# Changing a minibinder for a DUF4304 domain-containing protein

The target is a DUF4304 domain-containing protein from a Myxococcales bacterium.

Target sequence: MPAPQAQDHHPDQILDFLAKRGFDGLRARKRGTAVIVESGPHSEPLNHFRVRRDTVHLWRLDFADHRGRWESTLFRGQLDALLEIVVSQFPWTISNPERI

Starting binder sequence: QKKLKSKAMKKFQAIFGKQGDKGLEALKKGGSEGFKELLKQLKKLAKKDLKEAKEILAYLKEVLKNEKNMSRELRYFLNWVIAFLKRIIKANQ

Here is the predicted structure of the unmutated complex.
């Protein structure tokens, strides 16, 4: 079965999760099955991470490489669980250069 | 004659030398503030010694190119730091 599309409420859900944990100054946007978290000018965004739907209930986590391509991780799970992994295990990935 | 290596360069060499996972684990003990402090040091370095910042970037790219057995966590960290450092170097040229 094809992966479902990201829904309109997912970008704000992700940003709210991050903001509650002290990580602000980021943007999130839908793209197909994924939500991309980025920062910087819209003409030259810095990609931080993305989450993409795998099934109706499960997501996968990808990190950007230094060229802006997506490198998949082995993490698969509920959206909030993946976001907790980002905050707790990979906090450098949500650092905004303009806020440091 | 020879320039003393910055604290940032020494820290990255400790992370990506023979005991890279130990260096990253030590950085993680500082939590998100530990990572923020390292990034602040890089940002300050790019402003005050752009040549050294570029040398760190070249070092990190060489590590990424040559290390075939790097753990996934170190690879994610290295990719992020390279992306971050590229941006702050560009902002100071």
């Amino acid at each position: 079965m094809p992966a479902p599309q990201a829904q309109d409420h997912h970008p704000d859900q992700i940003l709210d999760f991050l903001a509650k944990r002290g990580f602000d100054g980021l943007r999130a946007r839908k793209r197909g099955t994924a939500v991309i978290v980025e920062s910087g000018p819209h003409s030259e965004p810095l990609n931080h991470f993305r989450v993409r739907r795998d099934t109706v209930h499960l997501w996968r986590l990808d990190f950007a490489d230094h060229r802006g391509r997506w490198e998949s991780t082995l993490f698969r799970g509920q959206l909030d669980a993946l976001l907790e992994i980002v905050v707790s295990q990979f906090p450098w990935t949500i650092s905004n250069p303009e806020r440091i | 004659q020879k320039k003393l290596k910055s604290k940032a360069m020494k820290k990255f060499q400790a992370i990506f030398g023979k005991q890279g996972d130990k260096g990253l684990e030590a950085l993680k003990k500082g939590g998100s503030e530990g990572f923020k402090e390292l990034l602040k040091q890089l940002k300050k370095l790019a402003k005050k010694d752009l040549k050294e910042a570029k040398e760190i970037l070249a070092y990190l790219k060489e590590v990424l190119k040559n290390e075939k057995n790097m753990s996934r966590e170190l690879r994610y960290f290295l990719n992020w730091v390279i992306a971050f450092l590229k941006r702050i170097i560009k902002a100071n040229q």

However plausible they look, all the structures and binding effects here are computed predictions, not measurements.

## Binder helices 3 and 5 along the target's C-terminal stretch

Trial 1. True or false: a binder with K36->N is predicted to outperform the starting design.

Result: True. On binder helix 3, K36 only grazes target I100, whereas N36 rests against it and hydrogen-bonds to target S95. The shorter, neutral amide seems to fit this spot better. Binder L24 and K28 also gain contact with target W92 and Q89, respectively. This variant becomes the parent sequence, on which further changes are made.

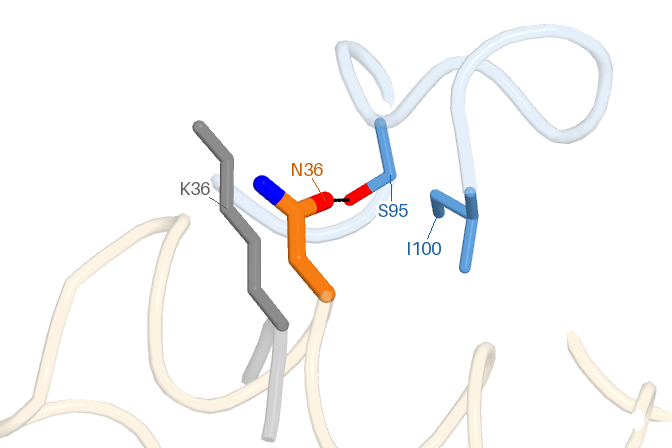
K36->N beside target S95 and I100, with the old side chain gray, the new one orange and target residues blue. Throughout, dashed lines are the polar contacts of just the one model drawn; the text goes by what most predictions agree on, which may be fewer bonds.

Trial 2. What is the expected binding outcome of N36->F, E73->R and Y76->W?

Result: Probably unchanged binding, so the parent sequence stays. F36 gives up the hydrogen bond to target S95 but touches target F23, P91, S95 and I100. On helix 5, W76 meets the same target residues as the tyrosine. R73 bonds to the backbone of target Q89, while binder K28 stops doing so. Gains and losses may cancel.

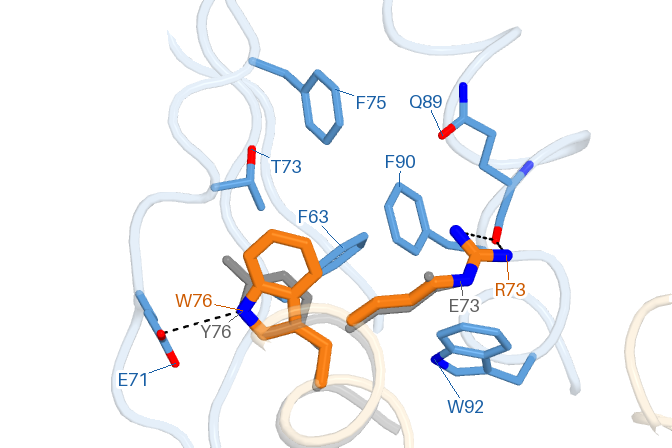
Y76->W and E73->R with target F63, T73, Q89, F90 and W92.

Trial 3. Is the binder predicted to bind better with K28->L, F35->I and R75->A?

Result: No, worse. On helix 2, L28 touches target P91 and W92 but lacks the amine that bonded to the target's Q89 backbone. A75, on helix 5, loses the salt bridge to target E71. I35 keeps the phenylalanine's partners, target P91 and W92. The lost polar links are a plausible cause, though no change is tested alone.

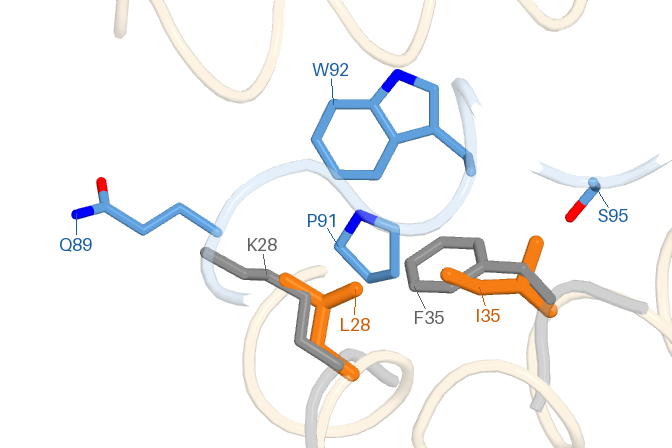
K28->L and F35->I near target Q89, P91 and W92.

Trial 4. In what direction, if any, would S32->D, K43->N and E73->W move predicted binding?

Result: Downward. Binder K43, on helix 3, hydrogen-bonds to the backbone of target P97 and I100, while the shorter N43 merely brushes I100. D32 sets a charge against hydrophobic target F23. W73 bonds to the target's Q89 backbone, but binder K28 lets go of that residue. Lost reach and a poorly placed charge may both contribute.

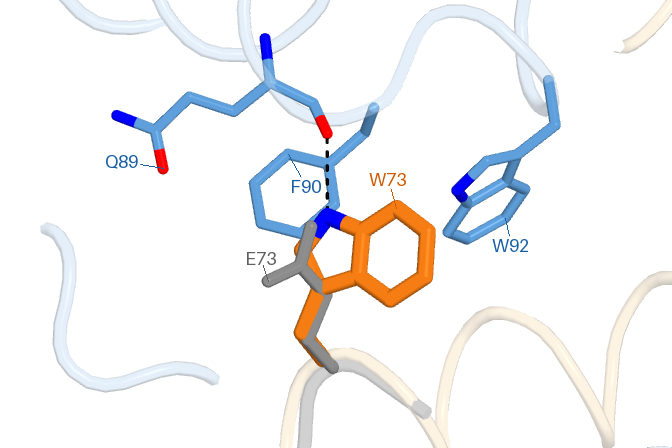
E73->W beside target Q89, F90 and W92.

## The binder's residues around target P91 and H66

Trial 5. True or false: the variant with G31->Y, N79->R and F84->Q would outperform the parent sequence in predicted binding.

Result: False, it would fall far short. In the parent sequence, loop residue G31 skims target P91, N79 lies against target D65 and bonds to the H66 backbone, and F84 covers target P97. The variant cannot be placed reliably on the target, so there are no new contacts to explain the drop. Added bulk at 31 or 79, or lost hydrophobic surface at 84, could be responsible.

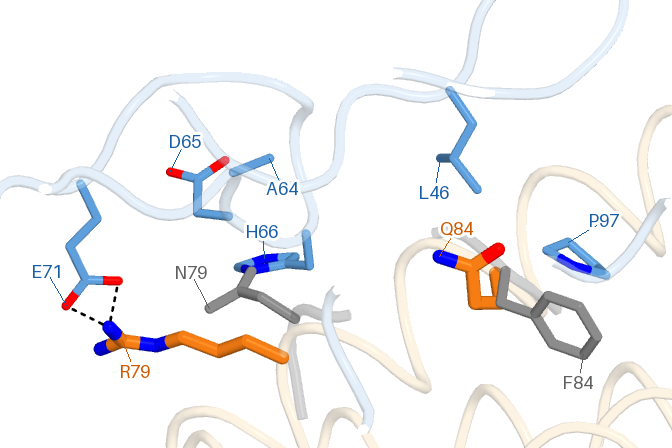
N79->R and F84->Q with target D65, H66 and P97.

Trial 6. What is the expected binding outcome of K28->R, G31->D and L39->E?

Result: Probably unchanged binding, and the changes are not kept. R28 preserves the bond to the target's Q89 backbone, and D31 makes no lasting contact. On helix 3, E39 trades the leucine's contact with target I100 for a hydrogen bond to target S95, which binder N36 gives up. The interface appears to swap links with no net gain.

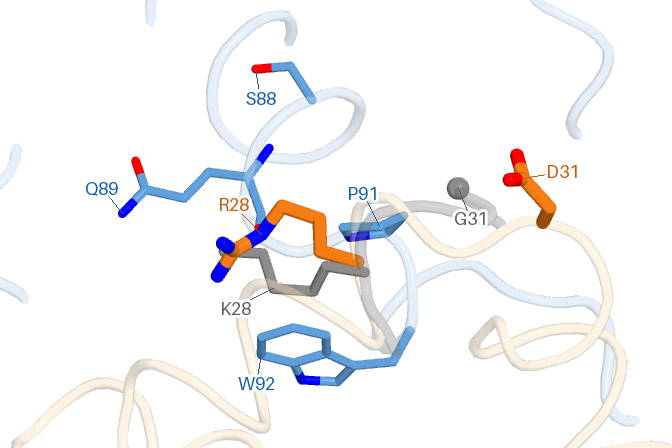
K28->R and G31->D near target Q89, P91 and W92.

Trial 7. Is the binder predicted to bind better with S32->A, L39->F and R72->K?

Result: Yes, better. Where the serine made only glancing contacts, A32 settles against target F23 and I94, a nonpolar patch suited to a methyl group. F39 lies against target W92 and S95, while the leucine touched I100. K72, like the arginine, hardly reaches target L74. Improved hydrophobic packing along helix 3 is the likely explanation, and all three changes enter the parent sequence.

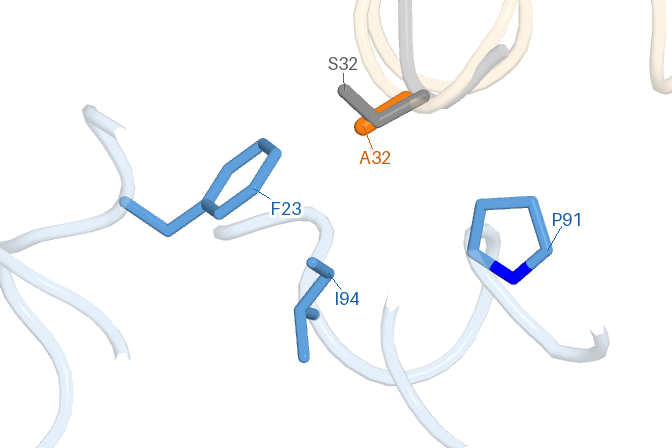
S32->A beside target F23, P91 and I94.

## Binder helix 5 and target L46, W92 and P97

Trial 8. In what direction, if any, would F35->Q, F77->L and R87->P move predicted binding?

Result: Sharply downward. Q35 bonds to the backbone of target W92 but loses target P91. L77 still touches W92, though without an aromatic ring. P87 abandons the arginine's contact with target L46 and its bonds to the backbone of target E44 and P45. Proline may also distort helix 5, and binder K28 separates from target Q89 and P91.

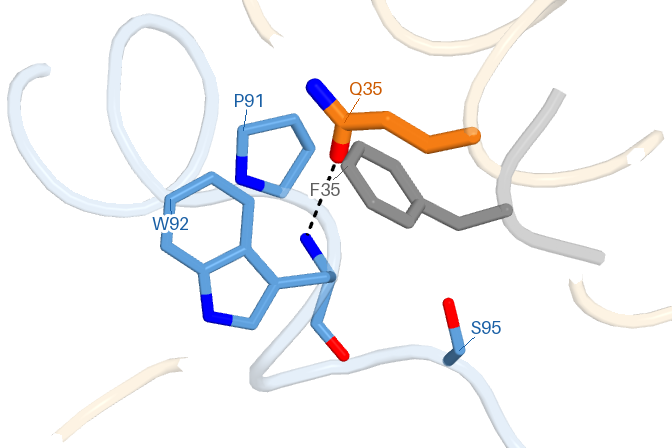
F35->Q near target P91, W92 and S95.

Trial 9. True or false: the variant with N36->Y, F39->V and W80->I is predicted to outperform the parent sequence.

Result: False, it would do much worse. Binder W80, on helix 5, spans target L46, H48 and W92, but I80 reaches only W92. V39 loses target W92 and S95 and touches I100 instead. Y36 adds contact with target R99. Replacing broad rings at 39 and 80 with small branched side chains probably leaves the interface underfilled.

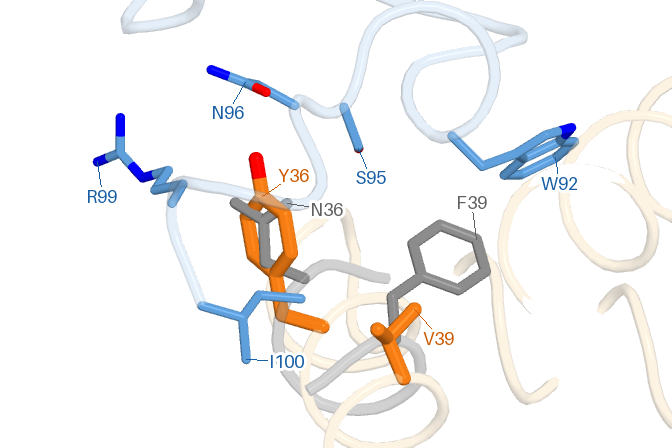
N36->Y and F39->V with target W92, S95, R99 and I100.

Trial 10. What is the expected binding outcome of W80->F alone?

Result: Probably unchanged binding, so W80 stays. F80 reaches target L46, H48 and W92 just as the tryptophan does, and binder F84 gains contact with L46. This site seems content with either aromatic ring.

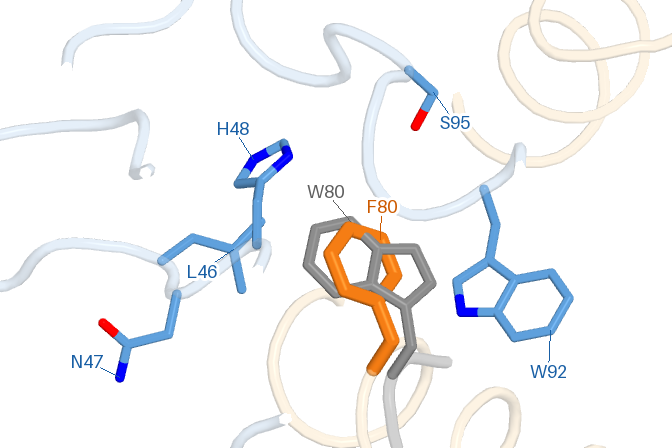
W80->F among target L46, H48 and W92.

Trial 11. Is the binder predicted to bind better with A32->G, F77->Y and R87->M?

Result: No, worse. G32 lacks the methyl that touched target F23 and I94, and glycine tends to destabilize helices. M87 lies against target L46 and P97 but loses the bonds to the target's E44 and P45 backbone. Y77 keeps contact with target W92 while adding a polar hydroxyl. Any of the three could contribute.

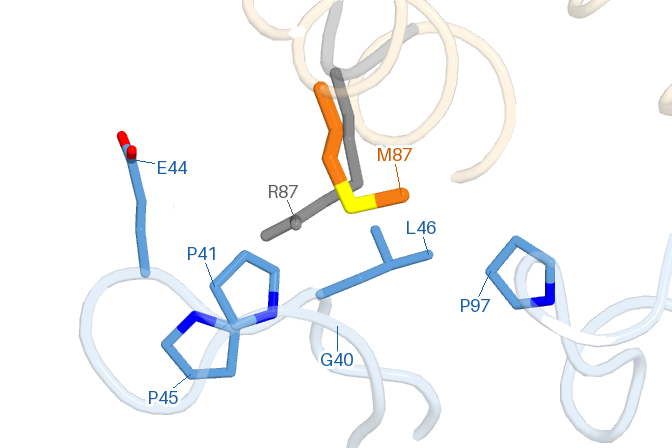
R87->M near target E44, P45, L46 and P97.

Trial 12. In what direction, if any, would F12->L, K44->E and I88->F move predicted binding?

Result: Upward. On helix 5, F88 reaches target P97, which the isoleucine did not, and aromatic rings pair well with proline. Binder R87 also gains a salt bridge to target E98. Positions 12 and 44, on helices 1 and 3, have no persistent target contact before or after. F88 offers the most direct explanation, but indirect effects remain possible. All three changes join the parent sequence.

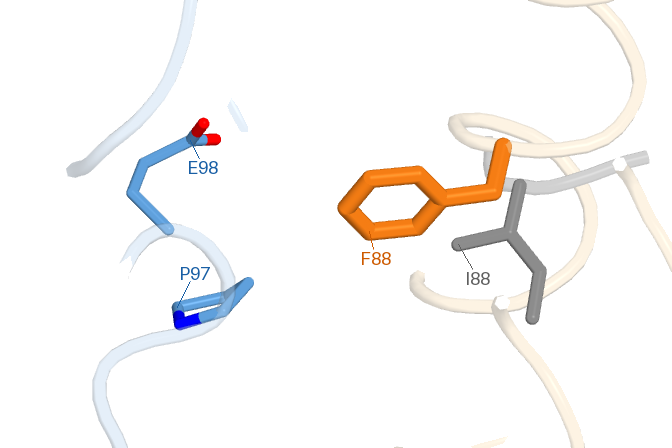
I88->F beside target P97 and E98.

Trial 13. True or false: on this updated parent sequence, W80->F would improve predicted binding.

Result: False, the two would tie, and W80 is retained. F80 keeps target L46, H48 and W92 and adds T93. Target S95 now hydrogen-bonds to the backbone of binder A32 instead of to binder N36. A tie on a second background strengthens the case that either ring serves.

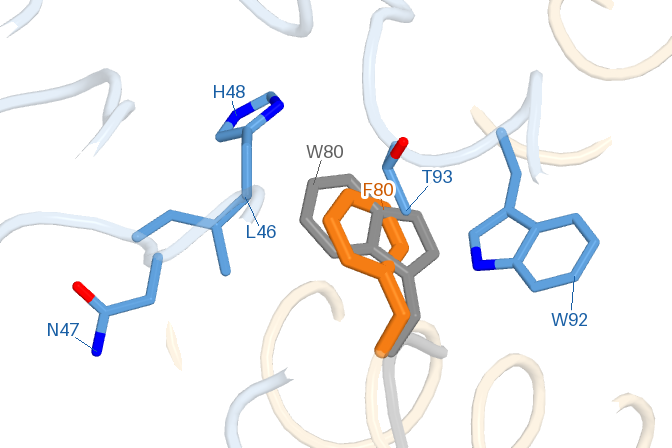
W80->F with target L46, H48, W92 and T93.

## The target's F23, Q89 and W92

Trial 14. What is the expected binding outcome of K28->I, A32->E and F77->L?

Result: Probably greatly diminished binding. I28 keeps target W92 but loses P91 and the bond to the Q89 backbone. E32 loses the alanine's contacts with target F23, P91 and I94, perhaps being too long and charged for that patch. L77 still touches target W92, although this change also features in the steep drop of trial 8.

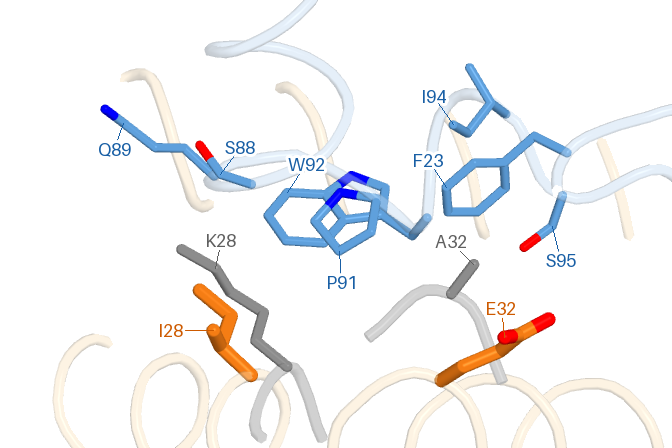
K28->I and A32->E near target F23, Q89, P91, W92 and I94.

Trial 15. Is the binder predicted to bind better with A32->S, G34->A and W80->F?

Result: No, worse. S32 bonds to the backbone of target S88 but leaves target F23 and I94, and binder K28 loses target Q89. Position 34 stays clear of the target, and F80 keeps the tryptophan's partners. Since W80->F alone ties, suspicion falls on the helix 3 changes, especially the polar serine.

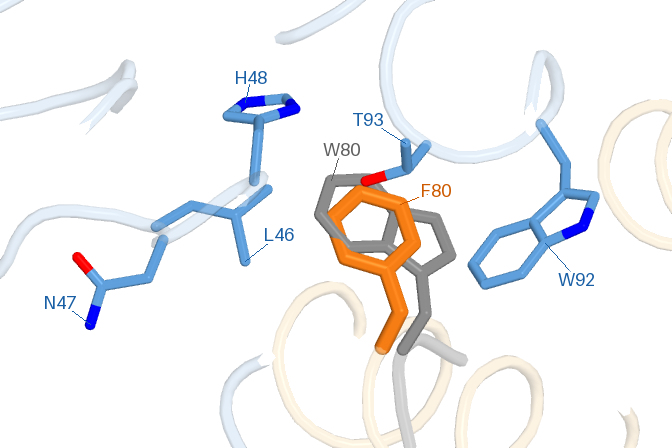
W80->F beside target L46, H48, W92 and T93.

Trial 16. In what direction, if any, would F77->K move predicted binding?

Result: Steeply downward, from this change alone. K77 still touches target W92, but binder L24 loses W92 and binder K28 loses target Q89. A flexible, charged chain probably cannot support the hydrophobic cluster as phenylalanine does. The variants carrying leucine or tyrosine here also decline, albeit alongside other changes.

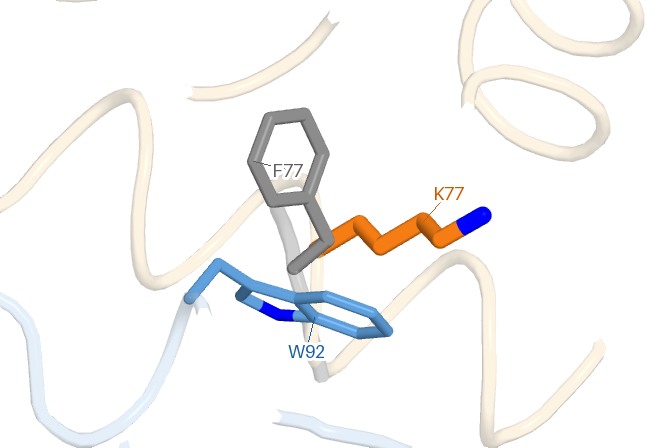
F77->K beside target W92.

## What the target wants from a binder

The best design comes from trial 12 and is predicted to bind far better than the start. It carries F12->L, S32->A, K36->N, L39->F, K44->E, R72->K and I88->F.

Final binder sequence: QKKLKSKAMKKLQAIFGKQGDKGLEALKKGGAEGFNELFKQLKELAKKDLKEAKEILAYLKEVLKNEKNMSKELRYFLNWVIAFLKRFIKANQ

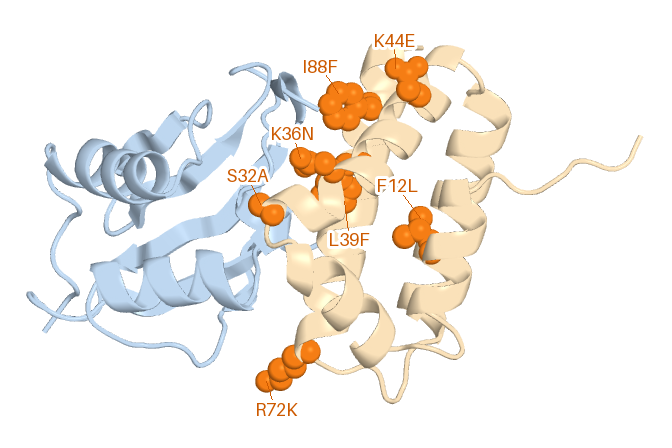
The final complex, with the target pale blue, the binder pale orange and side chains that differ from the start as orange spheres.

The predictions favor an aromatic cluster around target W92, built from binder F35, F39, F77 and W80. Position 80 accepts tryptophan or phenylalanine, both of which also reach target L46 and H48. They favor a small nonpolar alanine at binder 32 against target F23 and I94, and phenylalanines at 84 and 88 over target P97.

Around this core, the favored design uses polar side chains of suitable reach. Binder N36 bonds to target S95, K28 to the Q89 backbone, K43 to the P97 and I100 backbone, and N79 to H66. Arginine appears to serve at 28 too. Binder R75, R87 and K90 pair with target E71, E98 and E44, respectively.

The clearest thing to avoid is lysine at binder 77. With less certainty, because the changes come in groups, the predictions disfavor charge, serine or glycine at 32, smaller nonaromatic residues in the W92 cluster, proline at 87, and side chains at 28 or 43 that cannot bond to the target's backbone.